The target is an HTH cro/C1-type domain-containing protein from Bacillota: MPISIKLKEILKERDLSQRELARITGLRPNTISHLCSDNVDRVYLSTIETVCKVLDIDIQELIEVE

The starting binder is a nanobody of 121 residues: QWQLVESGGGLVQAGGSLRLSCTASGFTEPVTGEGWYRQTAGNEREWVAFIYSSGRIYYADSVEGRFTISRDNAKNTVYLQMNSLKPEDTAVYYCAALEHNYRIYRSKMYWGQGTPVTVSS

Structure prediction before any mutation:
């Protein structure tokens, strides 16, 4: 069952850079760039929570089960 | 038909202030966030400030402490108070509204036509 993280698409829709997201989340830039890549197989729940809070989204917008 | 009506731009001297406003109407799904971006010629649009319906507020590093975003729910209007303006703040400022479709868990950004702001030295 494919699971994808839609962060790259969300940033594009909002015209928000990875650098700005890293700044307002306090996450390392490498964490943000990895979440936007095609090779994510694990992620901390705390990272999901932080991104969802900052972008004011539910987890269903961030993580898609196809 | 959705509408974003912007006002408040213009010419101001460095150190001065301007207040932008943006009134949203006609959206068929909830507007869950509003804010401003800005763009100078030949550059990508830059995020400036955003306020969500949750009450969360975020600023770009370059404007934090000088700009204040606020919302008047009775008027369905969001304001950007721009103080201590610098020539580097010269740009076209775009109101943006984030519409969220709860049936598909997706948001879409809508853009105003832009309001020029010029800060002279």
């Amino acid at each position: 069952m494919p699971i994808s993280i839609k962060l790259k698409e969300i940033l594009k829709e909002r015209d928000l850079s990875q650098r700005e997201l890293a700044r307002i989340t306090g996450l390392r830039p490498n964490t943000i760039s990895h979440l936007c890549s095609d090779n994510v197989d694990r992620v901390y729940l705390s990272t999901i929570e932080t991104v969802c809070k900052v972008l004011d989204i539910d987890i269903q917008e961030l993580i898609e089960v196809e | 038909q959705w509408q974003l009506v912007e006002s408040g731009g213009g010419l101001v001297q460095a150190g001065g202030s301007l207040r932008l406003s943006c009134t949203a109407s006609g959206f068929t799904e909830p507007v869950t966030g509003e804010g401003w971006y800005r763009q100078t010629a030949g550059n990508e649009r830059e995020w400036v400030a955003f306020i969500y319906s949750s009450g969360r507020i975020y600023y770009a590093d370059s404007v934090e402490g000088r700009f204040t975003i606020s919302r008047d729910n009775a008027k369905n209007t969001v304001y950007l108070q721009m103080n201590s303006l610098k020539p580097e703040d010269t740009a076209v400022y775009y109101c943006a509204a984030l519409e969220h479709n709860y049936r598909i868990y997706r948001s879409k950004m809508y853009w105003g036509q832009g309001t020029p702001v010029t800060v002279s030295s």

Numbering runs sequentially along each chain, without an antibody scheme. The target site mixes nonpolar residues (Leu16, Ile24, Val54), basic ones (Arg14, Arg23, Lys53) and acidic ones (Asp15, Asp56, Asp58, Glu61), spread over helices and loops. The binder meets it with CDR2, CDR3 and part of its framework. All structures and binding effects here are computed, and only experiments could confirm them.

Q: Binder Tyr52, in CDR2, hydrogen-bonds to target Arg14 and rests against Leu55 and Asp56. What happens to predicted affinity when Tyr52 to Asp is introduced?

A: It falls sharply, and no reliable bound arrangement emerges. Aspartate probably cannot span the space the ring fills, and it brings negative charge near target Asp56.

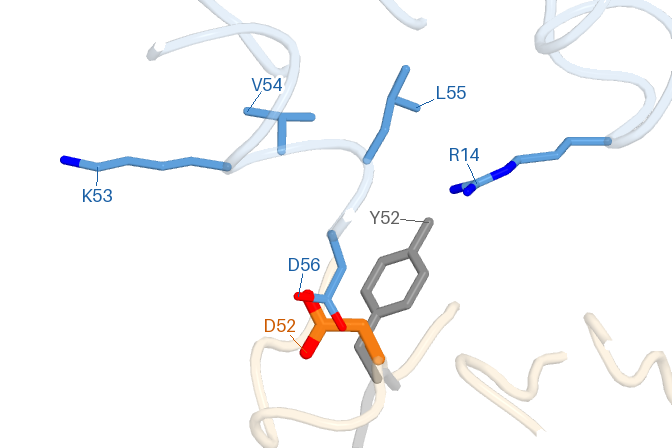
Tyr52 to Asp laid onto the working design's pose, with the old side chain gray, the new one orange, and target residues including Arg14, Leu55 and Asp56 blue. Each close-up shows one of several predicted models, with close polar atoms joined by dashes; the description keeps to bonds found in a majority of the models.

Q: What would you expect Tyr52 to Met, replacing the same ring beside target Arg14, Leu55 and Asp56, to do to binding strength?

A: Probably weaken it greatly. The binder again cannot be placed with confidence. Methionine is uncharged and fairly large, which suggests that the position needs tyrosine's ring, its hydroxyl, or both.

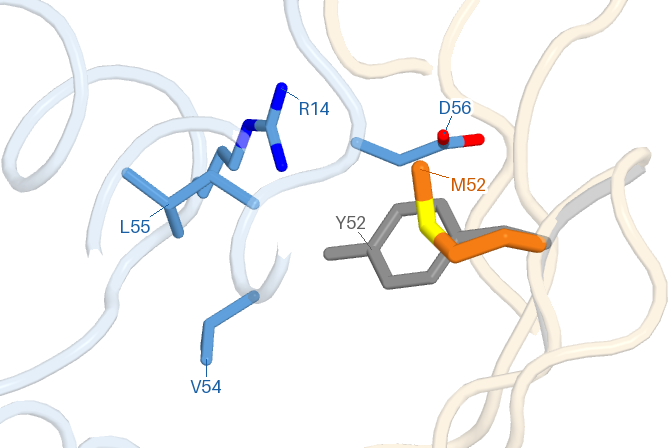
Tyr52 to Met laid onto the working design's pose, with target Arg14, Val54, Leu55 and Asp56.

Q: Binder Tyr58, in CDR2, lies against target Ile24 and Val54. What is the expected affinity change for the Tyr58 to Leu variant?

A: None to speak of, so tyrosine stays. Leucine only grazes those residues, while binder Arg56 gains contact with target Val54, perhaps making up the difference.

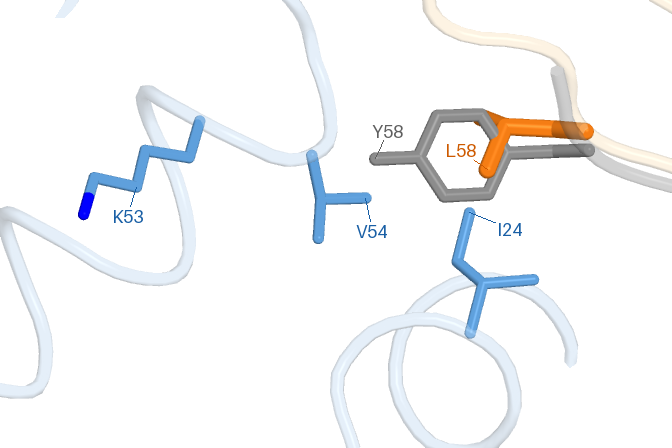
Tyr58 to Leu, with target Ile24, Lys53 and Val54.

Q: Binder Arg56, in CDR2, leans on target Lys53 and hydrogen-bonds to its backbone. If we swap in Arg56 to Trp, does the binder hold on any differently?

A: Yes, it is predicted to lose much of its hold, and its placement becomes uncertain. A rigid indole may be unable to reach the backbone as flexible arginine does.

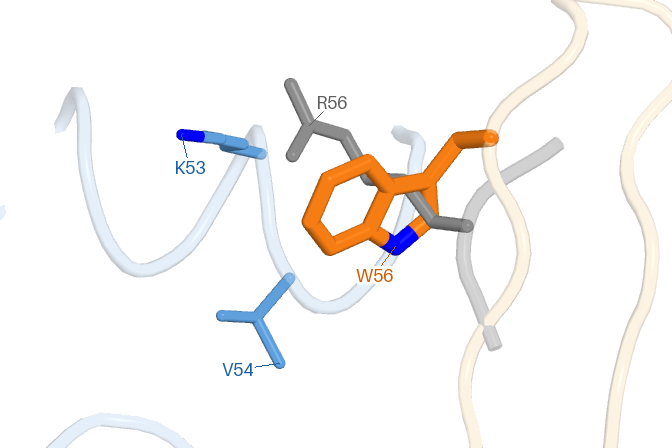
Arg56 to Trp, with target Lys53 and Val54.

Q: Say we engineer Tyr105 to His into the binder's CDR3, where tyrosine sits against target Gln60. Gain, loss, or no real change?

A: A large predicted loss. There is no dependable complex to inspect, but the smaller, more polar ring may cover this surface poorly.

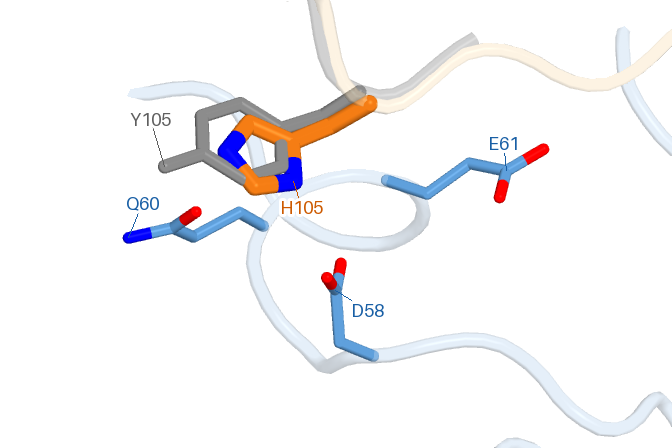
Tyr105 to His, with target Asp58, Gln60 and Glu61.

Q: Binder Ser53, in CDR2, only brushes target Asp56. Would Ser53 to Met hurt how the binder sticks?

A: No, the prediction shows no real effect, and serine stays. Methionine makes the same glancing contact, so its extra length apparently finds nothing to grip.

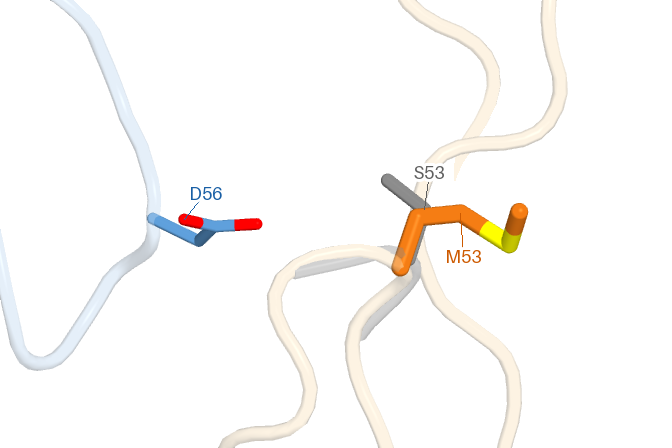
Ser53 to Met, with target Asp56.

Q: Binder His100, in CDR3, hydrogen-bonds to target Glu61. What happens to affinity when His100 to Arg is introduced?

A: Predicted affinity rises, and this variant becomes the working design. Arg100 forms salt bridges with target Asp58 and Glu61, hydrogen-bonds to the backbone of Asp56 and lies along Ile57. A long, positive side chain seems well matched to this acidic patch.

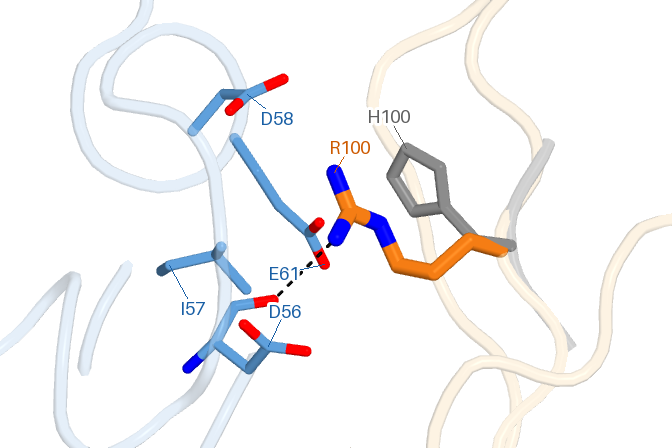
His100 to Arg, with target Asp56, Ile57, Asp58 and Glu61.

Q: Binder Glu29, in CDR1, has no lasting contact with the target. What would you expect Glu29 to Tyr to do to binding, if anything?

A: Probably nothing: the computed result is about the same, and the substitution is set aside. Tyrosine does not engage the target either, presumably because the position lies outside the interface.

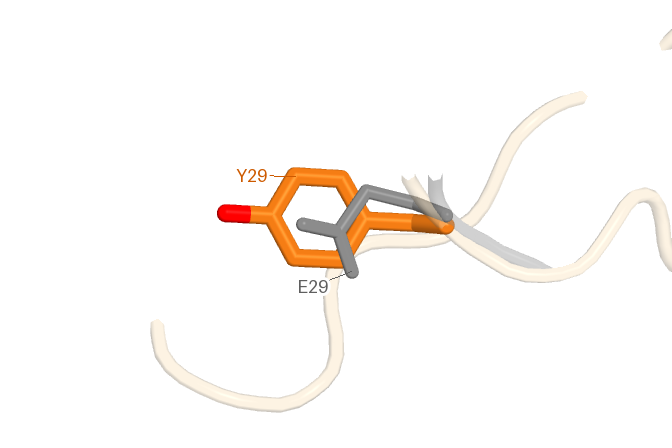
Glu29 to Tyr, with no target residue near enough to draw.

Q: Binder Leu98, in CDR3, presses against target Arg14. What is the expected affinity change for the Leu98 to Thr variant?

A: A large decrease, with no trustworthy binding geometry. The stem of an arginine offers nonpolar surface, and threonine is probably too short and polar to cover it.

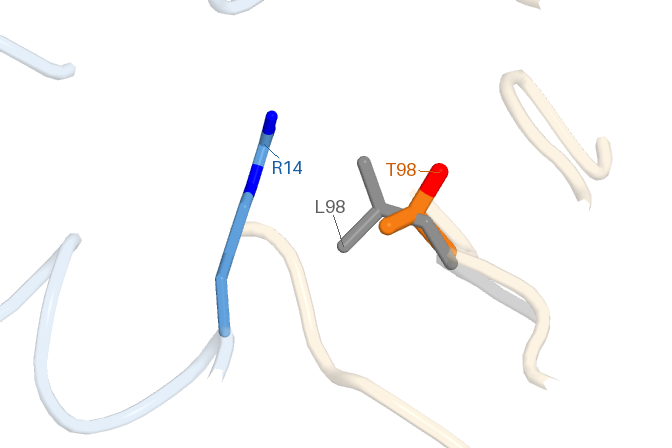
Leu98 to Thr, with target Arg14.

Q: Binder Met109, in CDR3, also touches target Arg14, and its backbone hydrogen-bonds to target Glu13. If we swap in Met109 to Trp, does the binder hold on any differently?

A: Yes, its predicted hold is far weaker. No clear bound position emerges, and a plausible reason is that the bulky indole cannot fit where methionine bends around Arg14.

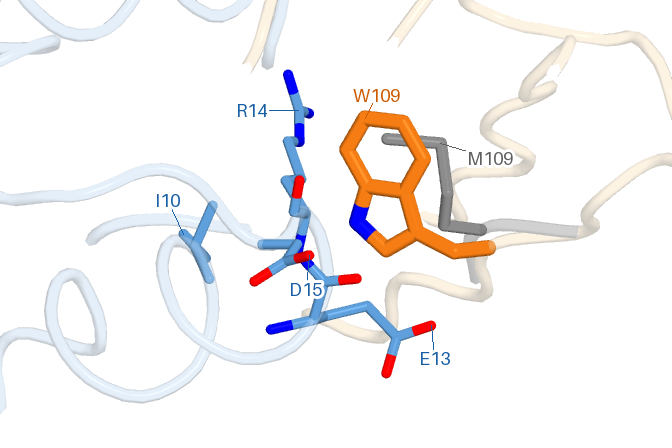
Met109 to Trp laid onto the working design's pose, with target Ile10, Glu13, Arg14 and Asp15.

Q: In the working design, Ser54 of CDR2 just skims target Asp56. Say we engineer Ser54 to Asp. Gain, loss, or no real change?

A: A predicted gain, and Asp54 joins Arg100 in the working design. The aspartate itself makes no persistent target contact. Elsewhere, binder Thr32 gains a hydrogen bond to target Asp56, and binder Arg56 gains one to the backbone of target Lys53. Binder Tyr52 trades its contacts with target Arg14 and Leu55 for packing against Val54. The benefit may come from the loop settling differently, though the contacts do not establish this.

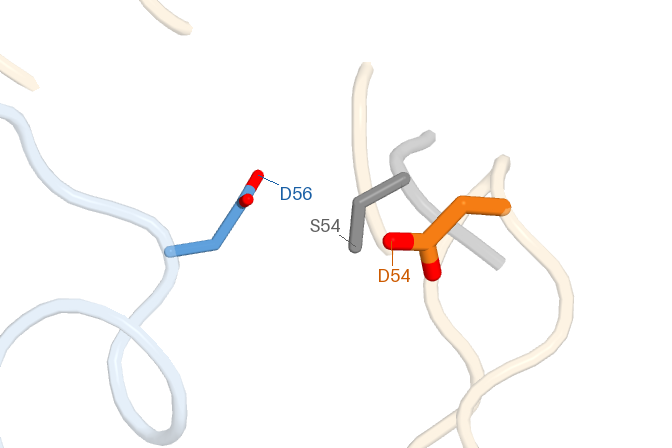
Ser54 to Asp, with target Asp56.

Q: Binder Arg56 now forms a salt bridge with target Asp56, besides touching target Lys53 and bonding to its backbone. Would Arg56 to Leu hurt how the binder sticks?

A: Yes, it is predicted to hurt. Leucine still touches Lys53 but makes neither polar link, and binder Tyr52 regaining target Arg14 and Leu55 does not compensate. Together with the tryptophan variant, this suggests that arginine's charged, hydrogen-bonding tip matters.

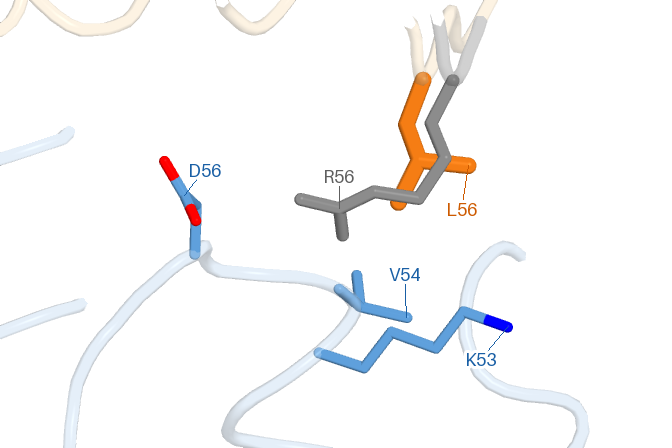
Arg56 to Leu, with target Lys53, Val54 and Asp56.

Q: Binder Tyr52 now hydrogen-bonds to the backbone of target Val54 and rests on Val54 and Asp56. What happens to affinity when Tyr52 to Arg is introduced?

A: Computed affinity falls steeply. Arginine keeps the backbone bond and the Asp56 contact, but sits near target Arg14, where like charges probably repel. Binder Arg56 also loses its salt bridge, and binder Tyr58 its contact with target Val54. Like aspartate and methionine, arginine lacks the aromatic ring that seems to suit this spot.

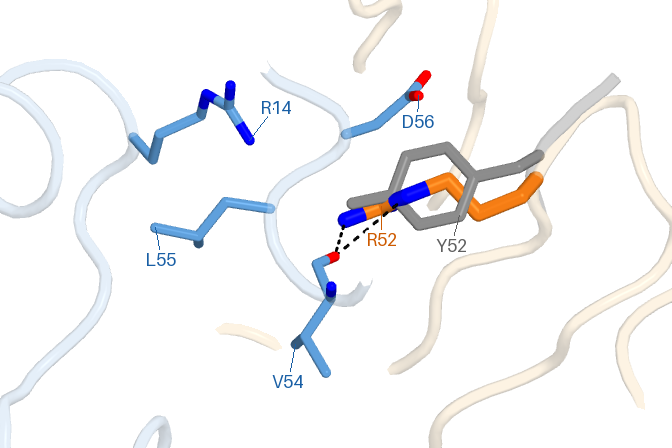
Tyr52 to Arg, with target Arg14, Val54, Leu55 and Asp56.

Q: Binder Tyr105 now lies across target Asp58 and Gln60. What would you expect Tyr105 to Gly to do to binding strength?

A: Weaken it, according to the prediction. Glycine makes only faint contact with target Gln60 and Glu61. Removing the ring gives up packing surface and may also loosen CDR3.

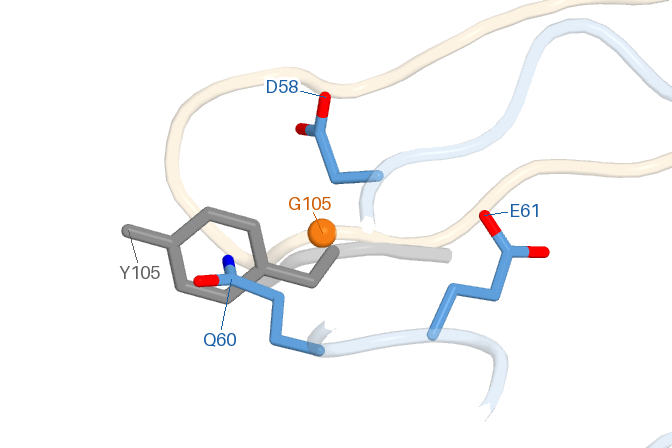
Tyr105 to Gly, with target Asp58, Gln60 and Glu61.

Q: What is the expected affinity change for Tyr105 to Pro, which replaces the same binder ring over target Asp58 and Gln60?

A: A decrease. Proline keeps contact with Gln60 but not Asp58. Binder Thr32 loses its hydrogen bond to target Asp56, binder Arg100 its packing on that residue, and binder Arg106 its salt bridge with target Glu64. Proline may distort the loop, although the simplest reading of histidine, glycine and proline together is that none replaces tyrosine's broad surface.

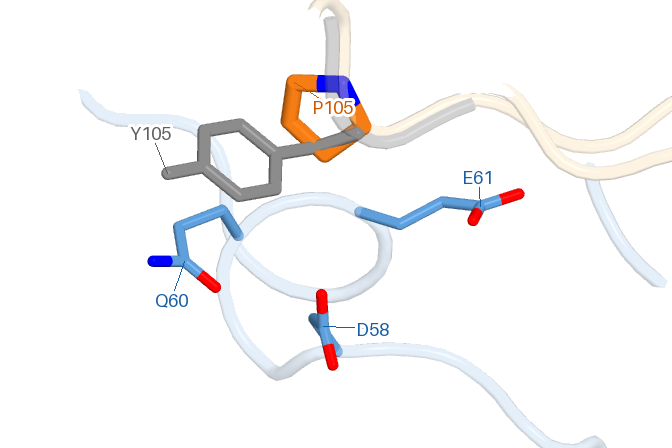
Tyr105 to Pro, with target Asp58, Gln60 and Glu61.

Q: Binder Gly33, in CDR1, makes no sustained target contact. If we swap in Gly33 to Met, does the binder hold on any differently?

A: Yes, it is predicted to hold on better, and Met33 enters the working design. It touches target Arg14, Val54 and Asp56 only lightly, but binder Arg45, Trp47 and Phe50 gain packing on target Asp15, Arg23 and Leu16, respectively. In exchange, binder Arg56 loses its salt bridge, Tyr58 its contact with target Val54, and Met109 its backbone bond to target Glu13. Methionine may fill a gap and reseat the binder, though these mixed changes leave the cause uncertain.

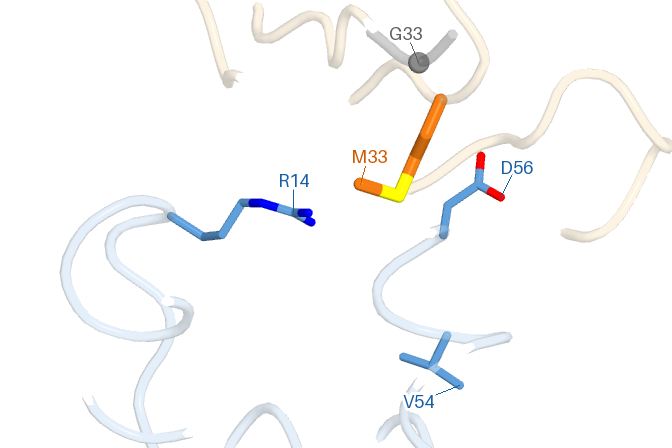
Gly33 to Met, with target Arg14, Val54 and Asp56.

The best design overall combines His100 to Arg, Ser54 to Asp and Gly33 to Met. It is predicted to bind far better than the start, with a confidently modelled interface.

Its sequence is: QWQLVESGGGLVQAGGSLRLSCTASGFTEPVTMEGWYRQTAGNEREWVAFIYSDGRIYYADSVEGRFTISRDNAKNTVYLQMNSLKPEDTAVYYCAALERNYRIYRSKMYWGQGTPVTVSS

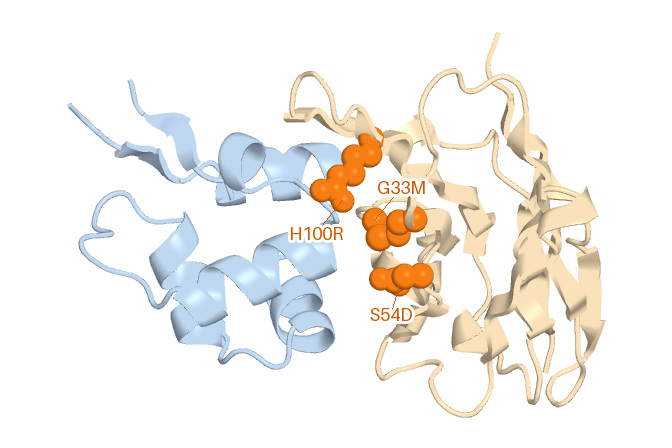
The whole final complex, with the target pale blue, the binder pale orange and the side chains that differ from the start as orange spheres.

The predictions favor a binder with a long, positive side chain at position 100, facing the target's acidic loop at Asp56 and Asp58. They also favor tyrosine at binder positions 52 and 105, arginine at 56 to reach the backbone of target Lys53, and medium-sized nonpolar residues, Leu98 and Met109, against target Arg14. Binder Asp54 and Met33 appear to help indirectly.

The framework supplies much of the remaining modelled interface, though no variant tests it. Binder Tyr37, Arg45 and Trp111 gather around target Asp15, binder Trp47 covers target Leu16 and Ile24, and binder Asp61 and Glu64 pair with target Arg23.

The substitutions tried at binder positions 29, 53 and 58 make little computed difference. The predictions argue against either charge or methionine at 52, a hydrophobic replacement at 56, a smaller residue at 105, a short polar one at 98 and a bulky ring at 109.